# Editing a nanobody against a dinitrogenase iron-molybdenum cofactor biosynthesis domain-containing protein

Bacterial target: MDKIALIRIAVPTNDEVNIFPKMLGMADKMFIYEINEVQIKLIEKRNNPYAKTQQHLKTLDVYELLHDCEIIISAHIGKKGIQRLQERGVKLMYKKGNIQKALQDIL

Starting nanobody, numbered sequentially like the target: EVQLVESGGGLVQAGGSLRLSCVASGITLGNGLKAWYRQPPGNERDWVATIIGPWTSYADSVKGRFTVSRDNAKNTLYLQMNSLEPEDTATYYCWDYKNQIWGQGTLVTVSS

A model of the two together, with the target as the first chain:
């Protein structure tokens, strides 16, 4: 029986341990976490094919890449990125450092 | 000692509104993950809404009609339910992820 409050959180990362320290769209990977009533679980290590695209395309393409996520935890997002995320209803949380620590801090 | 207590349920006619409250004692709710669930008579408990920080999410069946919010000064979680339908009839529960606790529930009955 699934009593799941499905919330998905995206975290950009290159080293798979820490939040990527620069702009969201430059990260090689997005770790996708899913939260339910009993646990938080890494469900996907999603590759970011847009890391080398133009900045405004990176913003749009990253949001399409993360279309199933309600929250993004990132160290940096540009002003245009903030505006685009607000328009799409995605919540940004600014954090640096260890991914697991950041997840604990928001739960 | 640690508990969540729901209130605000009752009988309401279709199209009406109710505001449910969930008051925490023995813990501080804070900005972490909280949720509302409901259990229709004879059915399993279903997810209704979630709040984490300022972010909220809703089951499709209640989007646009229900709003979850919190007042940390009162240590209280709210569910505003508008445009109620008979299918919304259920016992409503609040849930706190950090402490892994449920409230005892408050019954909402929506008559046609």
């Amino acid at each position: 029986m699934d009593k799941i409050a499905l919330i998905r959180i995206a975290v950009p990362t290159n080293d798979e341990v820490n939040i990527f320290p620069k702009m969201l769209g430059m990260a090689d990977k997005m770790f996708i976490y899913e939260i339910n009533e009993v646990q938080i679980k890494l469900i996907e290590k999603r590759n970011n094919p847009y890391a080398k695209t133009q900045q405004h395309l990176k913003t749009l393409d990253v949001y399409e890449l993360l279309h199933d996520c309600e929250i993004i935890i990132s160290a940096h997002i540009g002003k245009k990125g903030i505006q685009r995320l607000q328009e799409r209803g995605v919540k940004l949380m600014y954090k640096k450092g260890n991914i697991q620590k950041a997840l604990q801090d928001i739960l | 000692e640690v508990q969540l207590v729901e209130s605000g349920g009752g009988l309401v006619q279709a199209g009406g509104s109710l505001r449910l409250s969930c008051v925490a004692s023995g813990i501080t709710l804070g900005n972490g993950l909280k949720a509302w669930y409901r259990q229709p008579p004879g059915n399993e408990r279903d997810w209704v809404a979630t709040i984490i920080g300022p972010w909220t999410s809703y089951a499709d069946s209640v989007k646009g009609r229900f709003t979850v919010s919190r007042d940390n000064a009162k240590n209280t979680l709210y569910l505003q339910m508008n445009s109620l339908e008979p299918e919304d009839t259920a016992t409503y529960y609040c849930w706190d992820y950090k402490n892994q606790i449920w409230g005892q529930g408050t019954l909402v009955t929506v008559s046609s």

All structures and binding effects here are computed estimates that experiments would need to confirm.

## CDR2 position 55

Relative to the starting design, W55→Y makes the predicted interaction stronger. In the binder's CDR2 loop, tyrosine lies against the same target residues as tryptophan: I7, E70, I71 and K91. The smaller ring may fit better among the isoleucines and the carbon stems of the charged side chains, and neighboring binder P54 now reaches target M93. This candidate becomes the reference, the design that new edits build on.

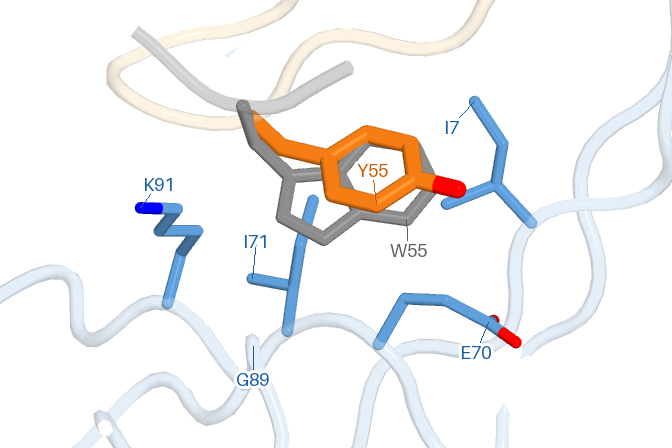
W55→Y beside target I7, E70, I71 and K91, with the old side chain gray, the new one orange and the target blue. Here and below, any dashes link polar atoms that lie close in one sampled model; the text goes by what most predictions agree on, which may be fewer bonds.

## CDR3 position 97 and the neighboring loops

Consider Y55→P/Y97→L, which worsens predicted binding greatly. In the reference, CDR3's Y97 rests against target E37, V38, Q39 and L107 and hydrogen-bonds to the backbone of Q39 and I40. Leucine's side chain cannot form such bonds, while proline removes the CDR2 ring and constrains that loop. No reliable pose emerges, and either edit could be responsible. Both are dropped.

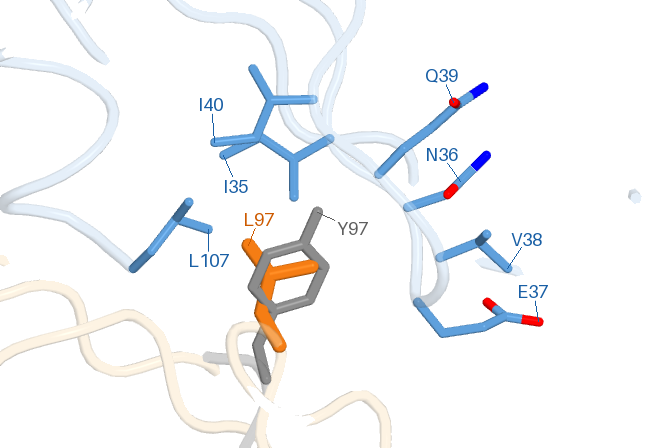
Y97→L beside the target's I35–I40 stretch and L107.

G32→K/Y97→G, applied to the reference, yields a much looser predicted binder. CDR1's G32 only grazes target I106 and L107, so lysine adds bulk and charge near hydrophobic groups, while glycine at 97 gives up the side chain entirely. The pose is too uncertain to separate the effects, and the reference stays.

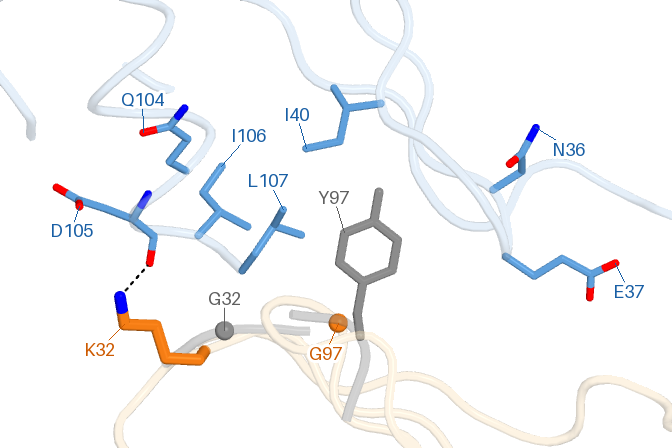
G32→K/Y97→G with target N36, E37, I40 and Q104–L107.

Should N31→V/Y97→N be made, recognition of the target is expected to deteriorate. In CDR1, V31 loses the faint touch that N31 had with target I106. N97 merely brushes target V38 and L107, without tyrosine's hydrogen bonds. The binder shifts, and its framework W47 trades target A5 for E37. Asparagine may be too short to hold CDR3 in place. Neither edit is kept.

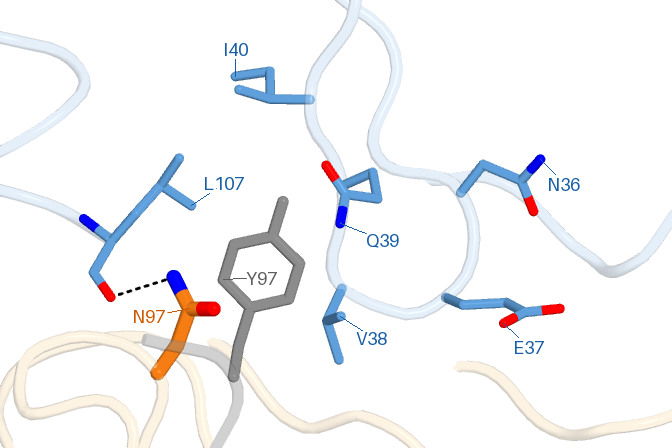
Y97→N beside target N36–I40 and L107.

## CDR2 positions 53 to 55, with partners in CDR1 and CDR3

Y55→H yields a binder predicted to grip the target about as firmly as the reference does. Histidine keeps target E70, I71 and K91 but loses I7, and binder P54 slips off target M93. The site seems to tolerate a smaller, more polar ring, but Y55 stays.

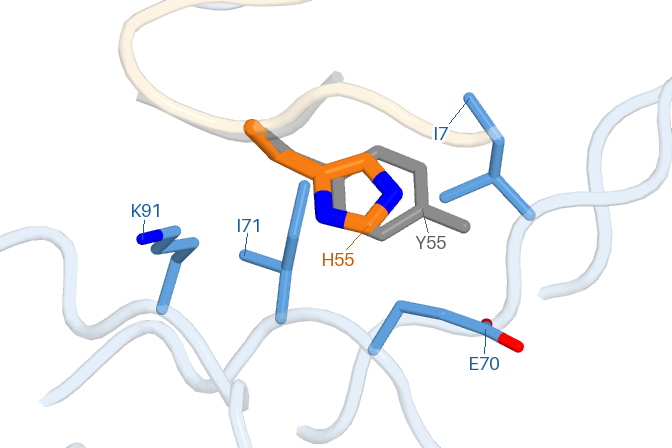
Y55→H with target I7, E70, I71 and K91.

After G53→S/Y97→R, the predicted affinity is lower. G53 only skims target M93, whereas S53 hydrogen-bonds through its backbone to target K91. R97, however, retains only target L107 among tyrosine's partners. The pose shifts, and binder Q100 loses its hydrogen bond to the backbone of target E37. The CDR3 losses plausibly outweigh the new bond, and the pair is discarded.

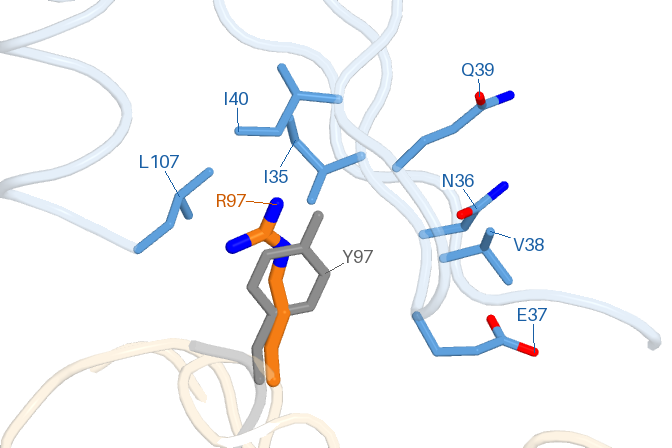
Y97→R near target I35–I40 and L107.

Relative to the reference, G32→W/P54→Q makes the computed interaction far weaker. Tryptophan may crowd the space by target I106 and L107, and glutamine replaces a rigid proline that leaned on target K91 and M93. With no dependable pose, these remain guesses. The reference is unchanged.

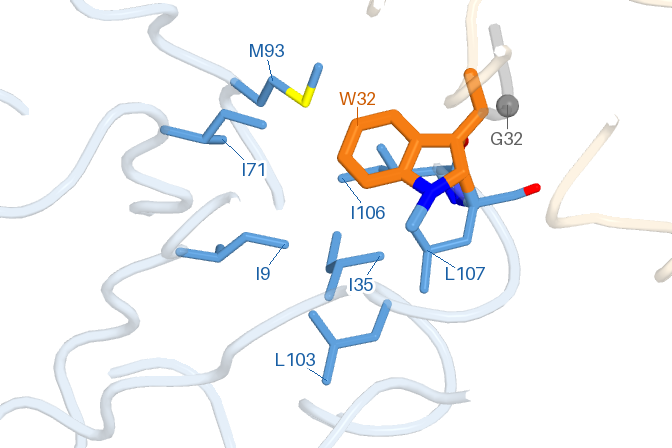
G32→W with target I35, I71, M93, I106 and L107.

Consider G53→V/Y97→R, which tends to worsen predicted binding. Valine puts a branched side chain near target M93, at a spot where the loop may need glycine's flexibility, and arginine again removes the ring at 97. No trustworthy pose shows which matters more, so both are set aside without a clear explanation.

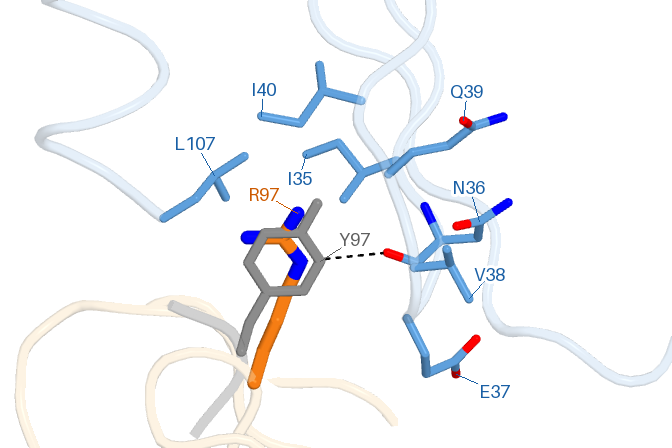
Y97→R, from the pair with G53→V, near target I35–I40 and L107.

## CDR2 positions 54 to 57, with CDR3 position 97

Y55→F/S57→K, applied to the reference, yields a tighter predicted binder. Phenylalanine keeps all of tyrosine's partners, suggesting the hydroxyl is dispensable. S57 hardly reached target A5, but the longer, positive K57 lies along target E70, forms a salt bridge with it and hydrogen-bonds to the backbone of target L6. Binder T50 also gains target I7, while P54 loosens from target M93. Lysine offers the more obvious explanation, though neither edit is tested alone. This is the new reference.

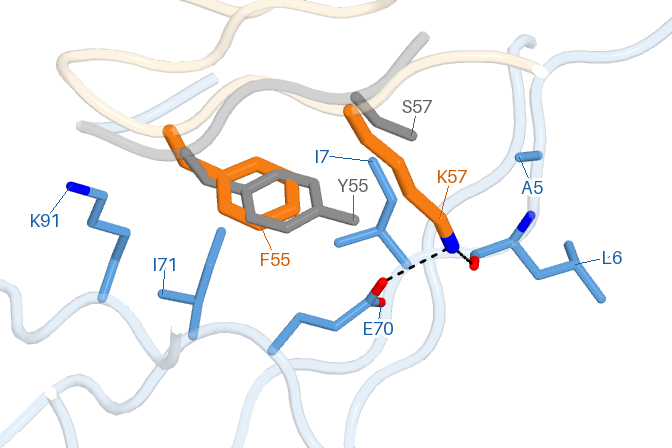
Y55→F/S57→K with target A5, L6, I7, E70, I71 and K91.

Should K57→E/Y97→V be made, predicted recognition deteriorates sharply. Glutamate puts a negative charge where lysine paired with target E70, and valine has neither tyrosine's reach nor its hydroxyl. Repulsion and lost packing are both plausible, but no reliable pose confirms them. K57 and Y97 stay.

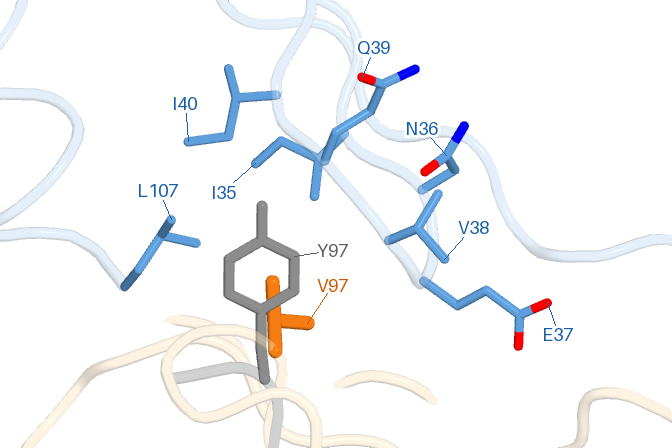
Y97→V beside target I35–I40 and L107.

P54→D/Y97→W yields a binder expected to grip the target more firmly. Proline had only a light touch on target K91 and M93, whereas aspartate forms a salt bridge with K91. Tryptophan keeps tyrosine's packing partners, adds target I40, and hydrogen-bonds to the backbone of target N36 in place of I40. Its broad ring and NH group seem suited to a loop offering both packing surface and exposed backbone. Either edit may contribute, and both enter the reference.

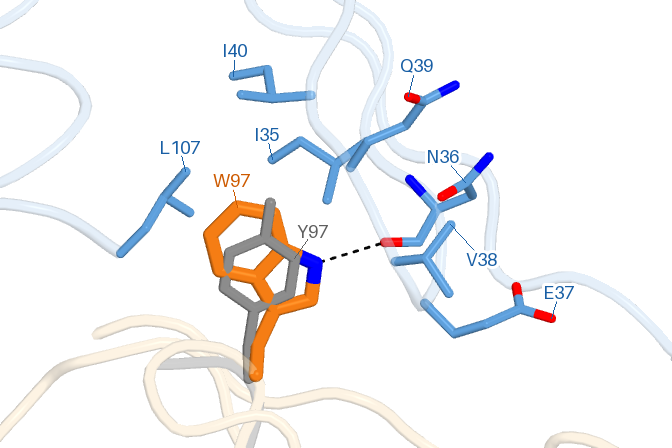
Y97→W with target I35–I40 and L107.

After I52→Q/D54→F, the modelled affinity is lower. CDR2's I52 sits loosely among hydrophobic target residues, including I7, I71 and I106. Glutamine finds hydrogen bonds to target K91 and the backbone of I106, but F54 gives up the K91 salt bridge for a glancing contact. Binder E44 also loses a salt bridge with target K3. The new bonds may not repay those losses and the cost of placing an amide in greasy surroundings. The pair is dropped.

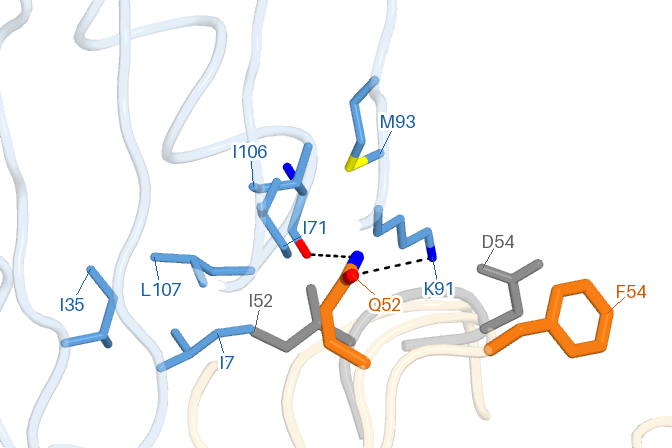
I52→Q/D54→F with target I7, I71, K91, M93, I106 and L107.

## Around the target's C-terminal end and E37

Relative to the reference, W95→M/K98→R makes the predicted interaction stronger. At CDR3 position 95, either side chain only grazes target E37. K98 just brushed target L107, while arginine's guanidinium group can reach farther, and R98 hydrogen-bonds to the backbone of target Q104. Framework R45 gains a salt bridge with target E37, perhaps given room by the slimmer methionine. Binder I52 settles against target I106 and L107, although K57 packs less against target E70. Both edits carry forward, with the credit undivided.

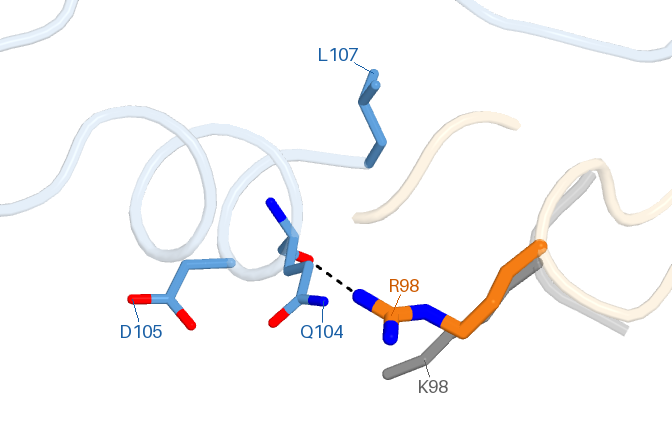
K98→R near target Q104, D105 and L107.

Consider L33→I, which tends to worsen computed binding. Both CDR1 residues sit against target I35 and L107 and share a backbone hydrogen bond with L107. The visible difference is indirect: binder I52 loses its packing against target L107. Isoleucine branches closer to the backbone and may disturb this hydrophobic cluster, though the contacts explain little. L33 stays.

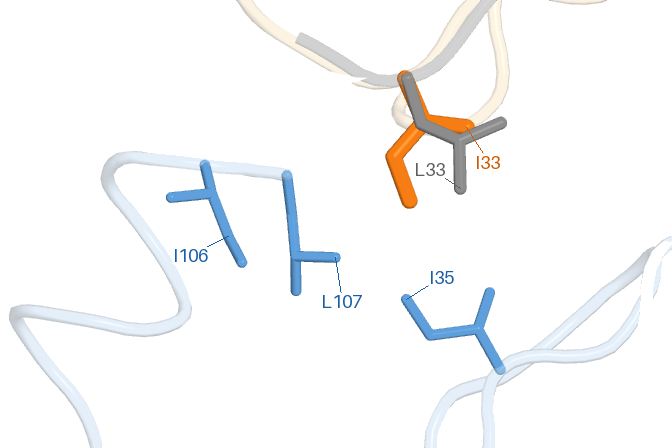
L33→I with target I35, I106 and L107.

R98→D/Q100→Y, applied to the reference, yields a far looser predicted binder. R98 and Q100 hydrogen-bonded to the target backbone at Q104 and E37 respectively. Now D98 barely meets target E37, a like charge, and Y100 finds no stable partner. The pose shifts, pulling binder L33 away from target I35 and L107. Losing these CDR3 bonds may unseat the neighboring loop too. Neither edit is kept.

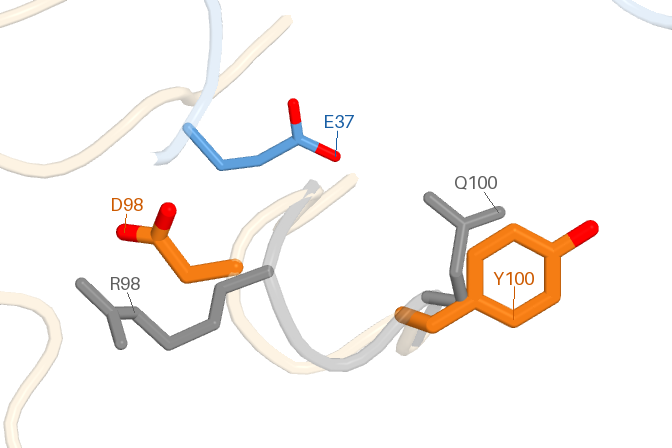
R98→D/Q100→Y near target E37, with the old binder laid onto the new pose.

## Binder positions 55 and 97

Should F55→W/W97→R be made, recognition is predicted to deteriorate. W55 touches the same target residues as phenylalanine. R97 keeps target E37 and I40 and hydrogen-bonds to the backbone of V38, but loses tryptophan's packing against I35, Q39 and L107 and its bonds to N36 and E37. The salt bridge from binder R45 to target E37 also disappears. Both edits may cost something, since tryptophan at 55 already trailed tyrosine. The reference stays.

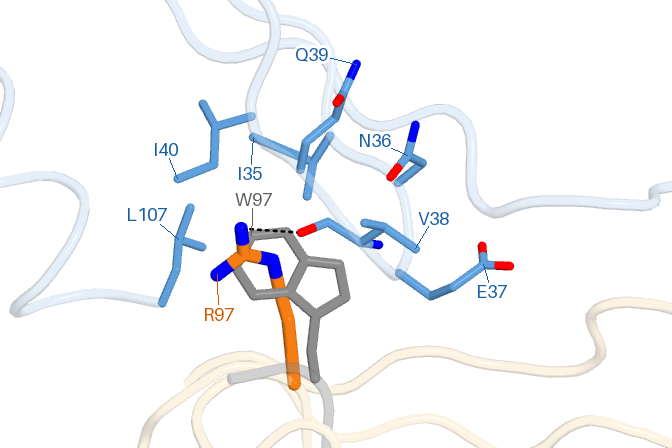
W97→R beside target I35–I40 and L107.

## What this target wants

The best design carries P54→D/W55→F/S57→K/W95→M/Y97→W/K98→R. It is predicted to bind far better than the start, with a confidently modelled interface.

Final sequence: EVQLVESGGGLVQAGGSLRLSCVASGITLGNGLKAWYRQPPGNERDWVATIIGDFTKYADSVKGRFTVSRDNAKNTLYLQMNSLEPEDTATYYCMDWRNQIWGQGTLVTVSS

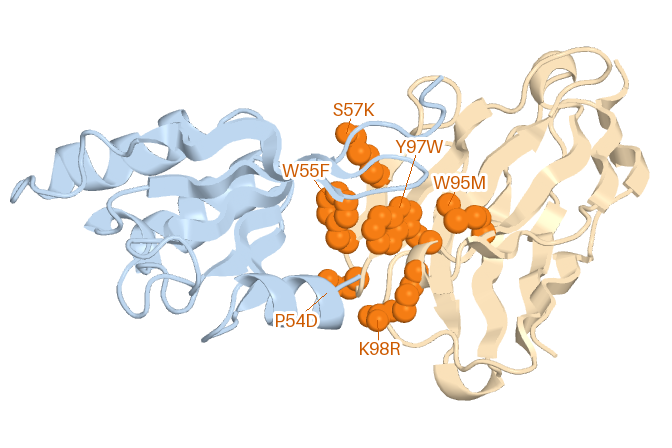
The final complex, with the target pale blue, the binder pale orange and the changed side chains as orange spheres.

In CDR3, the predictions favor a large aromatic hydrogen-bond donor at binder position 97, covering target I35–I40 and L107. Every candidate with a nonaromatic residue there fares worse, although each carries a second edit. Nearby, they favor R98 and Q100 bonding to the target backbone, with M95 beside them and framework R45 pairing with target E37.

In CDR2, they favor a single aromatic ring at 55 against target I7 and I71, flanked by complementary charges: binder D54 for target K91 and binder K57 for target E70. Binder L33 and I52 supply hydrophobic packing around target L107, where even isoleucine at 33 is unfavorable.

With the caution that paired edits require, the predictions argue against replacing the binder's glycines at 32 and 53, putting a polar side chain at 52, or placing acidic residues at 57 and 98 near the target's glutamates.